# Seventeen Sequential Designs of a Minibinder Against a ParB/Sulfiredoxin Domain-Containing Protein

The target is a ParB/Sulfiredoxin domain-containing protein from Hyphomicrobiales; the sequence shown may be only one domain of it.

Target sequence: MSEVNLQVGERPSLEWVRLDLVDVDRNYQRELRSSLVEKILSKFSWRKFGAIVLTRKPEGRFSVVEGQHRWKAACLHPEIDEVPAVIVSHDDTAGEAESFLAINRDRMAVTSVEQYWAGLTAGDETAVLVSKVLQSAGCDVVPEQGHYRPNLTNSIGAVERCIRRYGAGPTRRALLVIRAAWPDDARALRGVIITALARIIKANEKTVDDAELTGVIRRQSFAKLTAHAESFRKLSGGSAETAIARTITELCNKGKRVNLLHFGAQG

Starting binder sequence, 74 residues: SALEDFARNMAANLEGMLEEEMMERLQDANRQGVFGGLSLDQLKQVVSEFNSILLSGEISVEAIADAIERVMRQ

Modelled complex:
């Protein structure tokens, strides 16, 4: 059994903090995306808000360690002037960086698989969308990290990004190609392969033949595809995703003079 | 350590991440002092190492931390 951690550190304080006392330190600035802020604001609820994480500054002010988008959304809400916060004991920039990473580590202790299942139970829109697309292809998310079986994936983030970048249709088709090519492989639904195939399908919507993709993939192994992709990357640079997409399209195009596939933009 | 914590977060999210997002996360951590002040070219080198890790099929906290440390020593 795991050992209990007896060094628990300083107790944080829990306070309602006025929004106008909170500073966003530009050294810790994350890119604020107006669509994310608007999503939080339009569905604002204290239950979903939780608490933001702050550190104390001189003169009764605070810096945001975590929750900048939630803080901004609260600022834009016409009836909110205070938010619940966890106040951690730090008073310099290096300490704030360490606190930020420690808090993110704690959030990352919940695996993406665990987060997905909790989100699905709660009706989270992203989890529902990912579930719908996966199930339309006869796929699903693994029940827990490390329990791999055919047609199950742990690559929730890759699936979500594929849906946003390439659409639900190309993502579904990529999943079906993988299932058909490697039906008994417990690790077949890997994020890099899903992404490369969805990208190819989107880039070639009018010319791509999914049976051809399946045949090409079936003749390979993951190790062979990625070894070829790394060889391309070492010669010409580029991302892993692009290299795999290039490898697959070049295999598909072998011997052709018309209806060539291209590996497209990353989206 | 701060580096190990960054590597753990990165390992959990690396699949399907665009290079722009990799760079954004690296730049944020670099500004926060996690890496001790890497140049833009060094950060691009870290992104290249992350892509090699993705292609290796062995995504781990150790692999990511080791890649960053190799670049830090340059």
């Amino acid at each position: 059994m795991s050992e209990v951690n007896l060094q628990v550190g300083e107790r944080p304080s829990l306070e309602w903090v006025r929004l106008d006392l909170v500073d966003v330190d530009r050294n810790y600035q994350r890119e604020l995306r107006s669509s994310l802020v608007e999503k939080i604001l339009s569905k604002f609820s204290w239950r979903k808000f939780g608490a933001i994480v702050l550190t104390r500054k001189p003169e009764g002010r605070f810096s945001v360690v975590e929750g900048q988008h939630r803080w901004k959304a609260a600022c834009l809400h016409p009836e909110i002037d205070e938010v619940p916060a966890v106040i951690v004991s730090h008073d310099d920039t290096a300490g704030e960086a360490e606190s930020f990473l420690a808090i993110n580590r704690d959030r990352m202790a919940v695996t993406s698989v665990e987060q997905y299942w909790a989100g699905l139970t709660a009706g989270d829109e992203t989890a529902v969308l990912v579930s719908k697309v996966l199930q339309s292809a006869g796929c699903d998310v693994v029940p827990e990290q490390g329990h791999y079986r055919p047609n199950l994936t742990n690559s929730i983030g890759a699936v979500e990004r594929c849906i946003r970048r390439y659409g639900a249709g190309p993502t579904r088709r990529a999943l079906l190609v993988i299932r058909a090519a490697w039906p008994d492989d417990a690790r077949a639904l890997r994020g890099v392969i899903i992404t490369a195939l969805a990208r190819i399908i989107k880039a070639n919507e009018k010319t791509v033949d999914d049976a051809e993709l399946t045949g090409v993939i079936r003749r390979q192994s993951f190790a062979k595809l990625t070894a070829h992709a790394e060889s391309f990357r070492k010669l010409s640079g580029g991302s892993a995703e692009t290299a795999i997409a290039r490898t697959i399209t070049e295999l598909c195009n072998k011997g052709k003079r018309v209806n060539l596939l291209h590996f497209g933009a990353q989206g | 350590s701060a580096l190990e914590d960054f590597a753990r977060n990165m390992a959990a999210n690396l699949e399907g991440m665009l290079e722009e997002e990799m760079m954004e996360r690296l730049q944020d951590a670099n500004r926060q002092g996690v890496f001790g002040g890497l140049s833009l070219d060094q950060l691009k080198q870290v992104v290249s190492e992350f892509n090699s890790i993705l292609l290796s099929g062995e995504i781990s906290v150790e692999a990511i931390a080791d890649a960053i440390e190799r670049v830090m020593r340059q």

Every structure and every binding outcome below is computed from predicted models, and none has been measured.

## 1. M17W and R31W

The first design makes two replacements in the starting binder, M17W in the loop after helix 1 and R31W in helix 2. Predicted binding is weaker, so the starting binder remains the best design so far. Binder Met17 only grazes target Arg161, and binder Arg31 has no lasting partner. Both tryptophans do find surface: Trp17 sits against target Met108, and Trp31 against Phe100 and Leu101. The binder shifts in the process, however, and its Glu15 loses its hydrogen bonds to target Ser155 and Arg161. The new aromatic contacts probably do not repay that lost polar anchoring, though the pair cannot be separated.

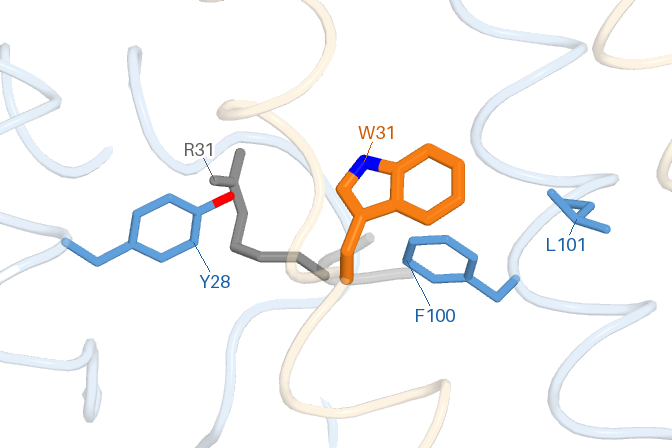
Close-up of R31W, with the old side chain in gray, the new one in orange and target residues Tyr28, Phe100 and Leu101 in blue. The close-ups each come from a single predicted structure, whose polar contacts are dashed; only those that persist from model to model count as bonds in the text.

## 2. E21W

A single replacement in helix 2, E21W, gives weaker predicted binding, and it is not kept. In the best design so far, binder Glu21 forms a salt bridge with target Arg161. Tryptophan carries no charge to replace it and settles against nothing in particular. The pose also moves, and the backbone hydrogen bonds from binder Glu15 and Gly16 to target Arg161 and Arg165 disappear. The likely reason for the loss is that an acid facing an arginine has been exchanged for a neutral side chain.

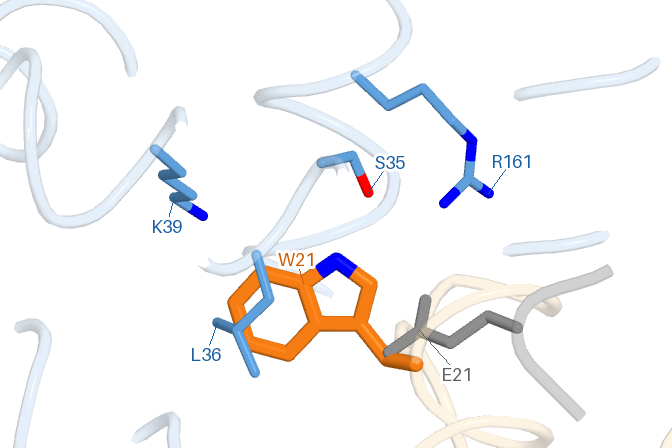
Close-up of E21W, with target residues Ser35, Leu36, Lys39 and Arg161.

## 3. A12E and N51D

Here A12E in helix 1 is combined with N51D in helix 3. Predicted binding is essentially unchanged, and neither replacement is carried forward. Binder Ala12 has no steady contact, whereas Glu12 reaches target Thr111. At position 51, asparagine and aspartate behave alike: each lies against target Arg233, Ser239 and Ala240, and each side chain hydrogen-bonds to the backbone of Ala240. Elsewhere, binder Glu15 exchanges its contacts with Ser155, Arg161 and Gly191 for a salt bridge with Arg187 and contact with Arg190. These gains and losses may simply offset each other.

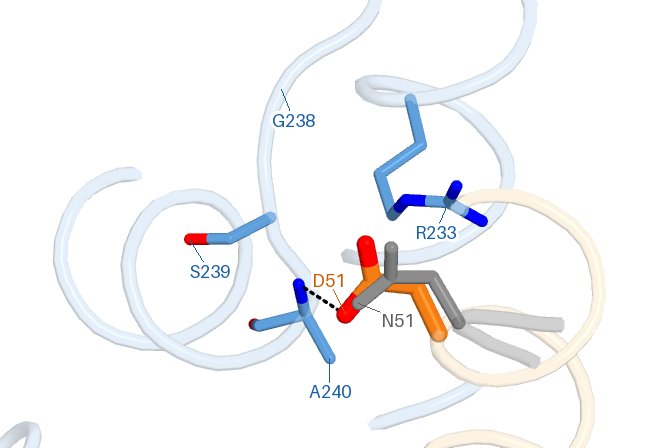
Close-up of N51D, with target residues Arg233, Gly238, Ser239 and Ala240.

## 4. E24N and S52I

This design joins E24N in helix 2 to S52I in helix 3. It is predicted to bind more weakly than the best design so far, which stays as it is. Binder Glu24 merely brushes target Arg33, and Asn24 touches nothing steadily. Position 52 changes more: Ser52 hydrogen-bonds to target Glu230 and Arg233, while Ile52 only grazes them. Isoleucine cannot hydrogen-bond through its side chain, which probably makes it a poor match for two charged neighbors. The shifted pose also loses the salt bridge between binder Glu21 and target Arg161, so the blame cannot be assigned to one replacement.

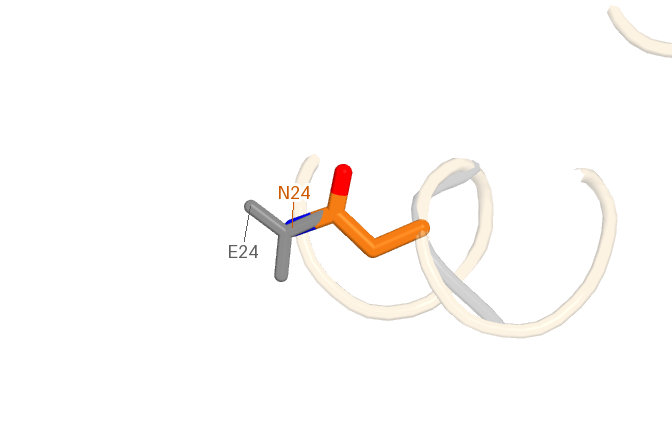
Close-up of E24N, where no target residue lies near enough to be drawn.

## 5. E15N and N51E

With E15N in the loop after helix 1 and N51E in helix 3, predicted binding is weaker, and both replacements are dropped. The contacts alone do not make this obvious. Binder Asn15 hydrogen-bonds to target Asn154 and Ser155 and to the backbone of Gly191, and it lies against Arg190. Glu51 keeps the contacts that Asn51 makes with Arg233, Ser239 and Ala240. What changes at position 15 is charge: asparagine is neutral, and the loss of an acid near target arginines is a plausible, unproven cause. Binder Leu54 also loses its contact with target Ala240.

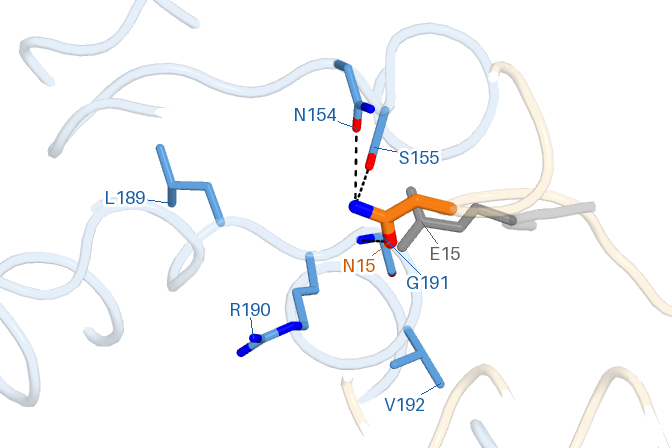
Close-up of E15N, with target residues Asn154, Ser155, Leu189, Arg190, Gly191 and Val192.

## 6. E15R and E20A

Two replacements, E15R in the loop and E20A at the start of helix 2, leave predicted binding much weaker, and the best design so far is retained. The model no longer places the binder reliably, so no new contacts can be read from it. Before the change, binder Glu15 bonds to target Ser155 and Arg161 and rests on Gly191, while Glu20 has no steady contact. Reversing the charge at position 15, close to target arginines, is the more likely source of trouble, but this pair does not isolate it.

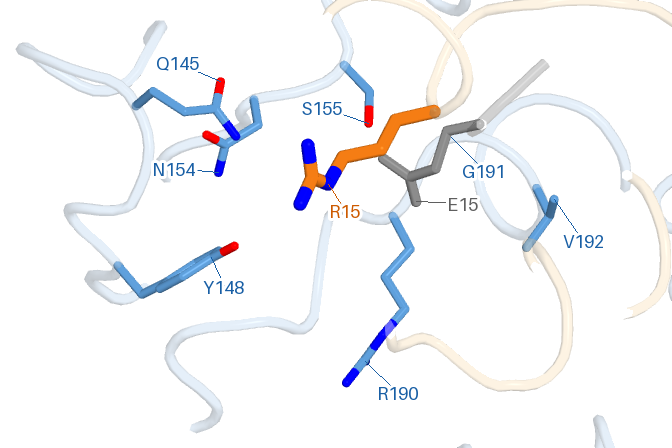
Close-up of E15R, with target residues Gln145, Tyr148, Asn154, Ser155, Arg190, Gly191 and Val192.

## 7. N9E and E15M

N9E in helix 1 accompanies E15M in the loop. Predicted binding is weaker, and the best design so far does not change. Binder Asn9 grazes target Met108; Glu9 grazes Ala109, Val110 and Thr111 instead, with no firm hold. Met15 rests on target Tyr148 and Arg190, but the hydrogen bonds that Glu15 makes to Ser155 and Arg161 are gone. A nonpolar side chain probably cannot meet the polar demands of this spot. The pose shift also costs the salt bridge between binder Asp5 and target Arg105.

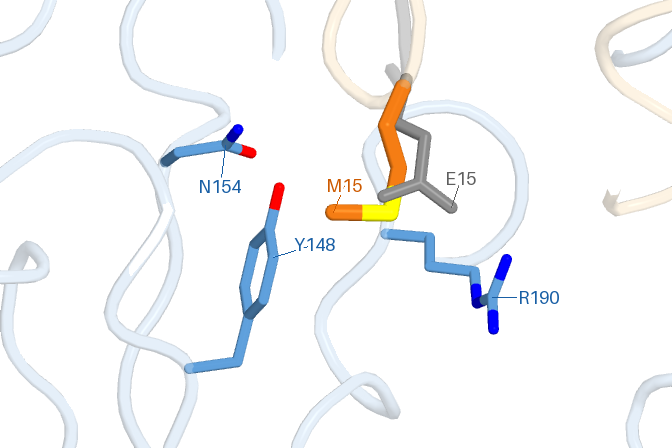
Close-up of E15M, with target residues Tyr148, Asn154 and Arg190.

## 8. G16I and E19D

This design pairs G16I in the loop with E19D in helix 2. Predicted binding becomes much weaker, and neither replacement survives. Binder Gly16 offers only its backbone, hydrogen-bonded to target Arg165. Ile16 rests on Gly157 and bonds through its backbone to Arg161 instead. Asp19, one carbon shorter than glutamate, only grazes target Ser239, where Glu19 makes fuller contact. The salt bridge between binder Glu21 and Arg161 is lost as well. A bulky side chain in place of glycine may force these neighbors apart, although E19D could contribute.

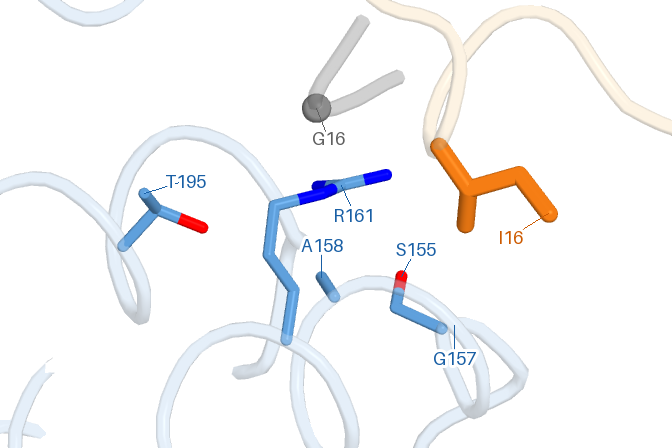
Close-up of G16I, with target residues Ser155, Gly157, Ala158, Arg161 and Thr195.

## 9. A2G and E15R

A2G near the start of helix 1 is tried together with E15R in the loop. Predicted binding is much weaker, so the starting binder is still the best design so far. Position 2 has no steady contact before or after. Arg15, by contrast, now lies close to target Arg187 and Arg190, and the earlier bonds of Glu15 to Ser155 and Arg161 are absent. Repulsion between like charges is the probable cause. New hydrogen bonds from binder Asn13 to Ser112 do not rescue the design.

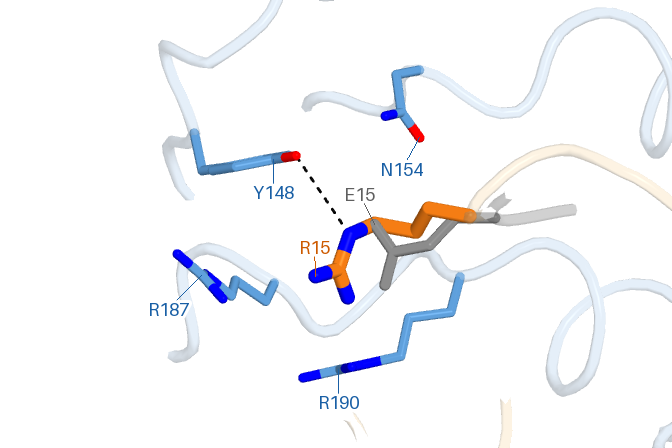
Close-up of E15R, with target residues Tyr148, Asn154, Arg187 and Arg190.

## 10. E15D and N51D

E15D in the loop and N51D in helix 3 together give stronger predicted binding, and both are carried forward in a new best design so far. Binder Asp15 keeps the hydrogen bond to target Ser155, adds bonds to the backbone of Gly191 and Val192, and lies against Arg190 and Gly191. Asp51 holds the contacts of Asn51 and adds a salt bridge with Arg233. Acids placed beside target arginines plausibly explain the gain. N51D changes little when paired with A12E in design 3, which hints at a role for Asp15, but the two are not tested separately.

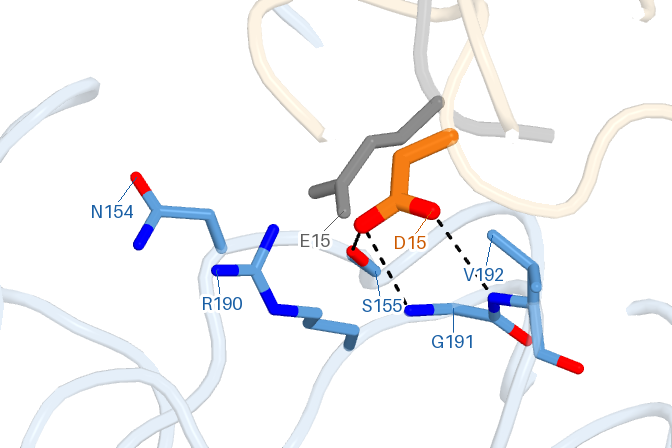
Close-up of E15D, with target residues Asn154, Ser155, Arg190, Gly191 and Val192.

## 11. D5L and N13E

Both replacements lie in helix 1: D5L and N13E. Predicted binding is stronger again, and both are kept. In the preceding best design, binder Asp5 only grazes target Arg105 and Met108, and Asn13 only grazes Val110 and Ser112. Leu5 now rests on Asn104 and Arg105, while Glu13 hydrogen-bonds to both the side chain and the backbone of Ser112. The longer, acidic side chain at position 13 probably reaches a partner that asparagine does not hold here, though Leu5 may share the credit.

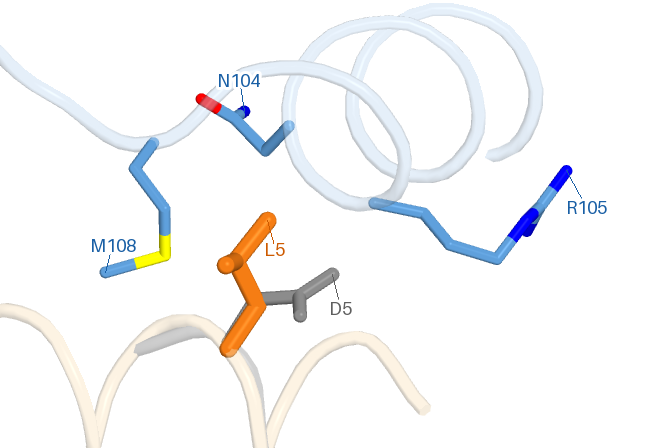
Close-up of D5L, with target residues Asn104, Arg105 and Met108.

## 12. E19Y and L54E

E19Y in helix 2 and L54E in helix 3 make predicted binding weaker, and neither is adopted. Binder Glu19 sits against target Ser239; Tyr19 has no steady contact. Leu54 touches Ala240, and Glu54 touches both Val192 and Ala240, so contact is not what is missing there. The likelier problem is polarity, because a charged side chain gains little from two nonpolar neighbors. The loss at position 19 may matter too.

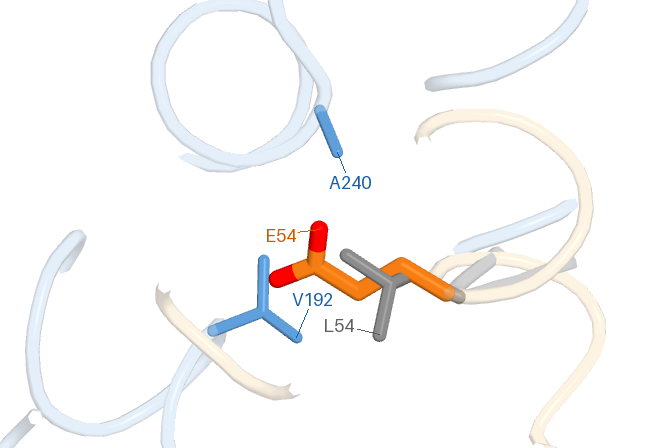
Close-up of L54E, with target residues Val192 and Ala240.

## 13. Q27R

Q27R, a lone replacement in helix 2, leaves predicted binding about the same, and the best design so far stands. Binder Gln27 only brushes target Glu31. An arginine could in principle pair with that acid, but Arg27 makes no steady contact in the model. With little held before and nothing gained after, a neutral result is unsurprising.

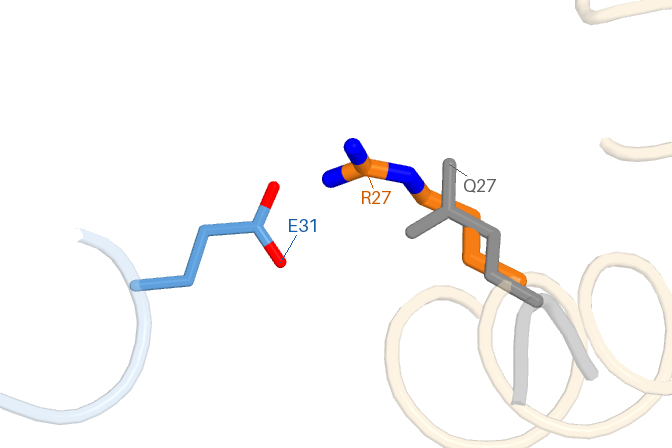
Close-up of Q27R, with target residue Glu31.

## 14. R8F and E13T

Two helix 1 positions change, R8F and E13T. The result is weaker predicted binding, and both replacements are discarded. Binder Phe8 touches more of the target than Arg8 does, reaching Arg105 and Ala109 as well as Met108. Thr13, however, has no steady contact, whereas Glu13 hydrogen-bonds to target Ser112. Threonine is shorter and uncharged, and losing that anchor probably outweighs the added aromatic contact.

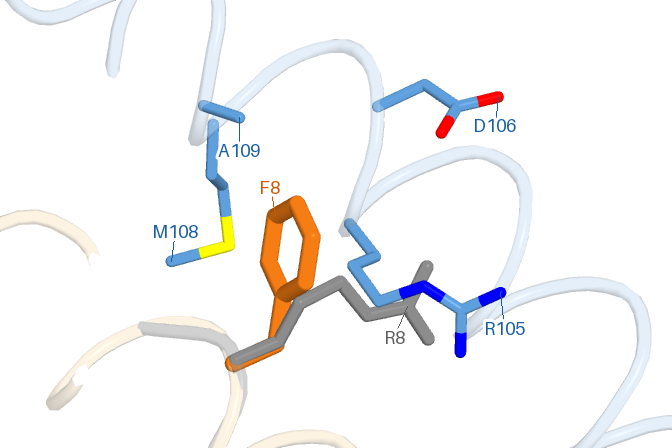
Close-up of R8F, with target residues Arg105, Asp106, Met108 and Ala109.

## 15. A2G

Tested alone, A2G in helix 1 leaves predicted binding essentially unchanged, and it is not carried forward. Binder Ala2 touches target Leu101, while Gly2 only grazes Arg105. Two other contacts also vanish: binder Arg31 with Tyr28, and the salt bridge between binder Asp51 and Arg233. Since the outcome barely moves, these contacts may each contribute little. The result also suggests that E15R, rather than A2G, does most of the harm in design 9, though the background there is different.

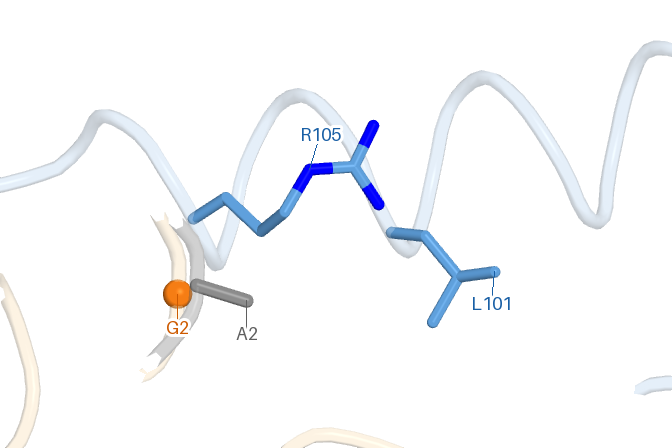
Close-up of A2G, with target residues Leu101 and Arg105.

## 16. L18N

L18N, in the loop before helix 2, gives stronger predicted binding on its own and becomes part of the best design so far. Binder Leu18 and Asn18 both lie against target Arg161, so the direct contact hardly differs. Asparagine's polarity may simply suit an arginine neighbor better. Around it, the backbone of binder Gly16 gains a hydrogen bond with the backbone of Ala158, and Glu13 reaches Thr111. Asp51 loses its salt bridge with Arg233, so the gain is not purely additive.

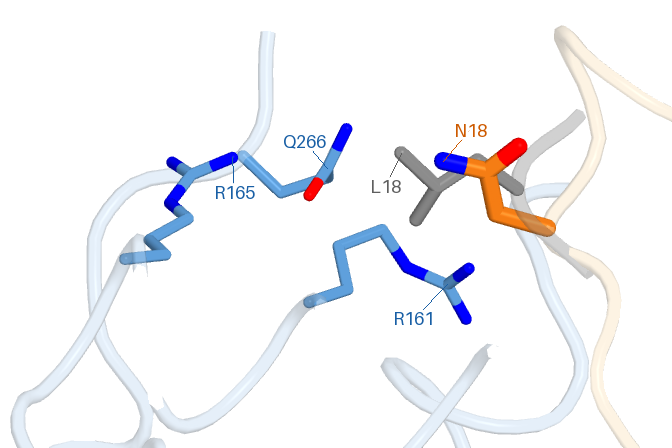
Close-up of L18N, with target residues Arg161, Arg165 and Gln266.

## 17. E13Q and L55F

The last design combines E13Q in helix 1 with L55F in helix 3. Predicted binding is much weaker, and both replacements are rejected. Binder Phe55 keeps every listed contact of Leu55, including those with target Thr226, Ala229 and Ile244. Gln13 only grazes Val110 and Ser112, without the hydrogen bonds of Glu13. That loss probably contributes, but the contacts do not fully explain so large a drop, and a strained fit of the larger Phe55 cannot be excluded.

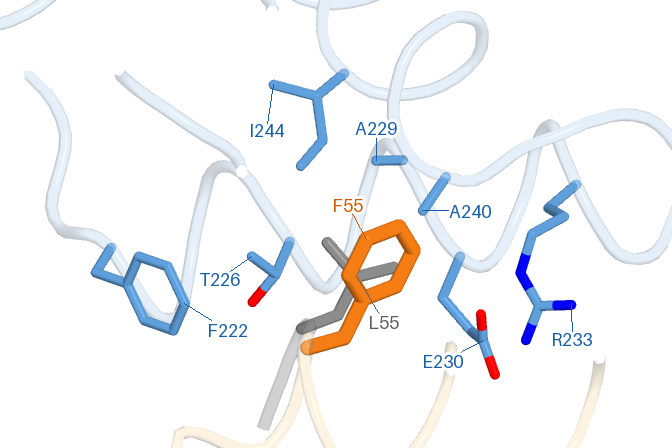
Close-up of L55F, with target residues Phe222, Thr226, Ala229, Glu230, Arg233, Ala240 and Ile244.

## The best design overall

The best design overall is the one reached with L18N. It carries D5L, N13E, E15D, L18N and N51D, and its predicted binding is much stronger than that of the starting binder.

Final binder sequence: SALELFARNMAAELDGMNEEEMMERLQDANRQGVFGGLSLDQLKQVVSEFDSILLSGEISVEAIADAIERVMRQ

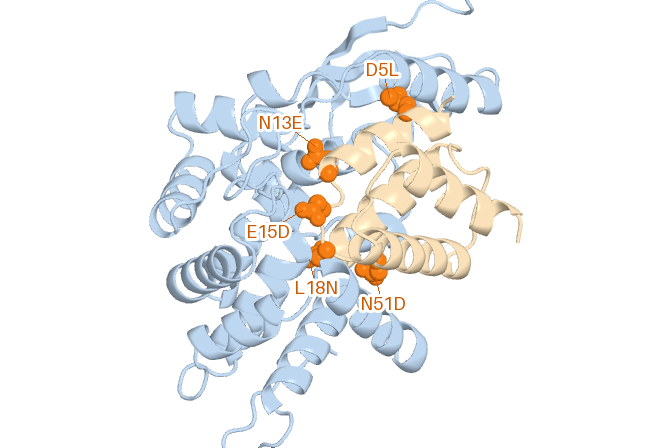
The whole final complex, with the target in pale blue, the binder in pale orange and the side chains that differ from the start (D5L, N13E, E15D, L18N and N51D) as orange spheres.

## What this target wants from a binder

The predictions favor acids facing the target's arginines. Position 15 is the clearest case: aspartate appears in a stronger design, while asparagine, methionine and arginine all appear in weaker ones, with arginine the worst. Each was tested with a partner, so the ranking is suggestive. At position 21, glutamate pairs with target Arg161, and its replacement by tryptophan alone is unfavorable. Aspartate at position 51 is compatible with strong predicted binding, but its own contribution is unresolved.

Position 13 favors glutamate, which hydrogen-bonds to target Ser112; the designs with threonine or glutamine there lose those bonds and fare worse, though always alongside another change. Position 18 favors asparagine over leucine beside Arg161, the one improvement isolated to a single replacement. Serine at position 52 suits Glu230 and Arg233 better than isoleucine appears to.

Nonpolar side chains belong elsewhere. Leucine at position 54 faces Val192 and Ala240, and leucine at position 55 fills a largely nonpolar patch around Ala229, Ala240 and Ile244. Leucine at position 5 also accompanies an improvement. Glycine at position 16 is best left small. Positions 2 and 27 seem tolerant.

What the predictions advise against is positive charge at position 15, bulk at position 16, and trading a polar anchor for extra aromatic surface. More contact does not by itself mean stronger predicted binding.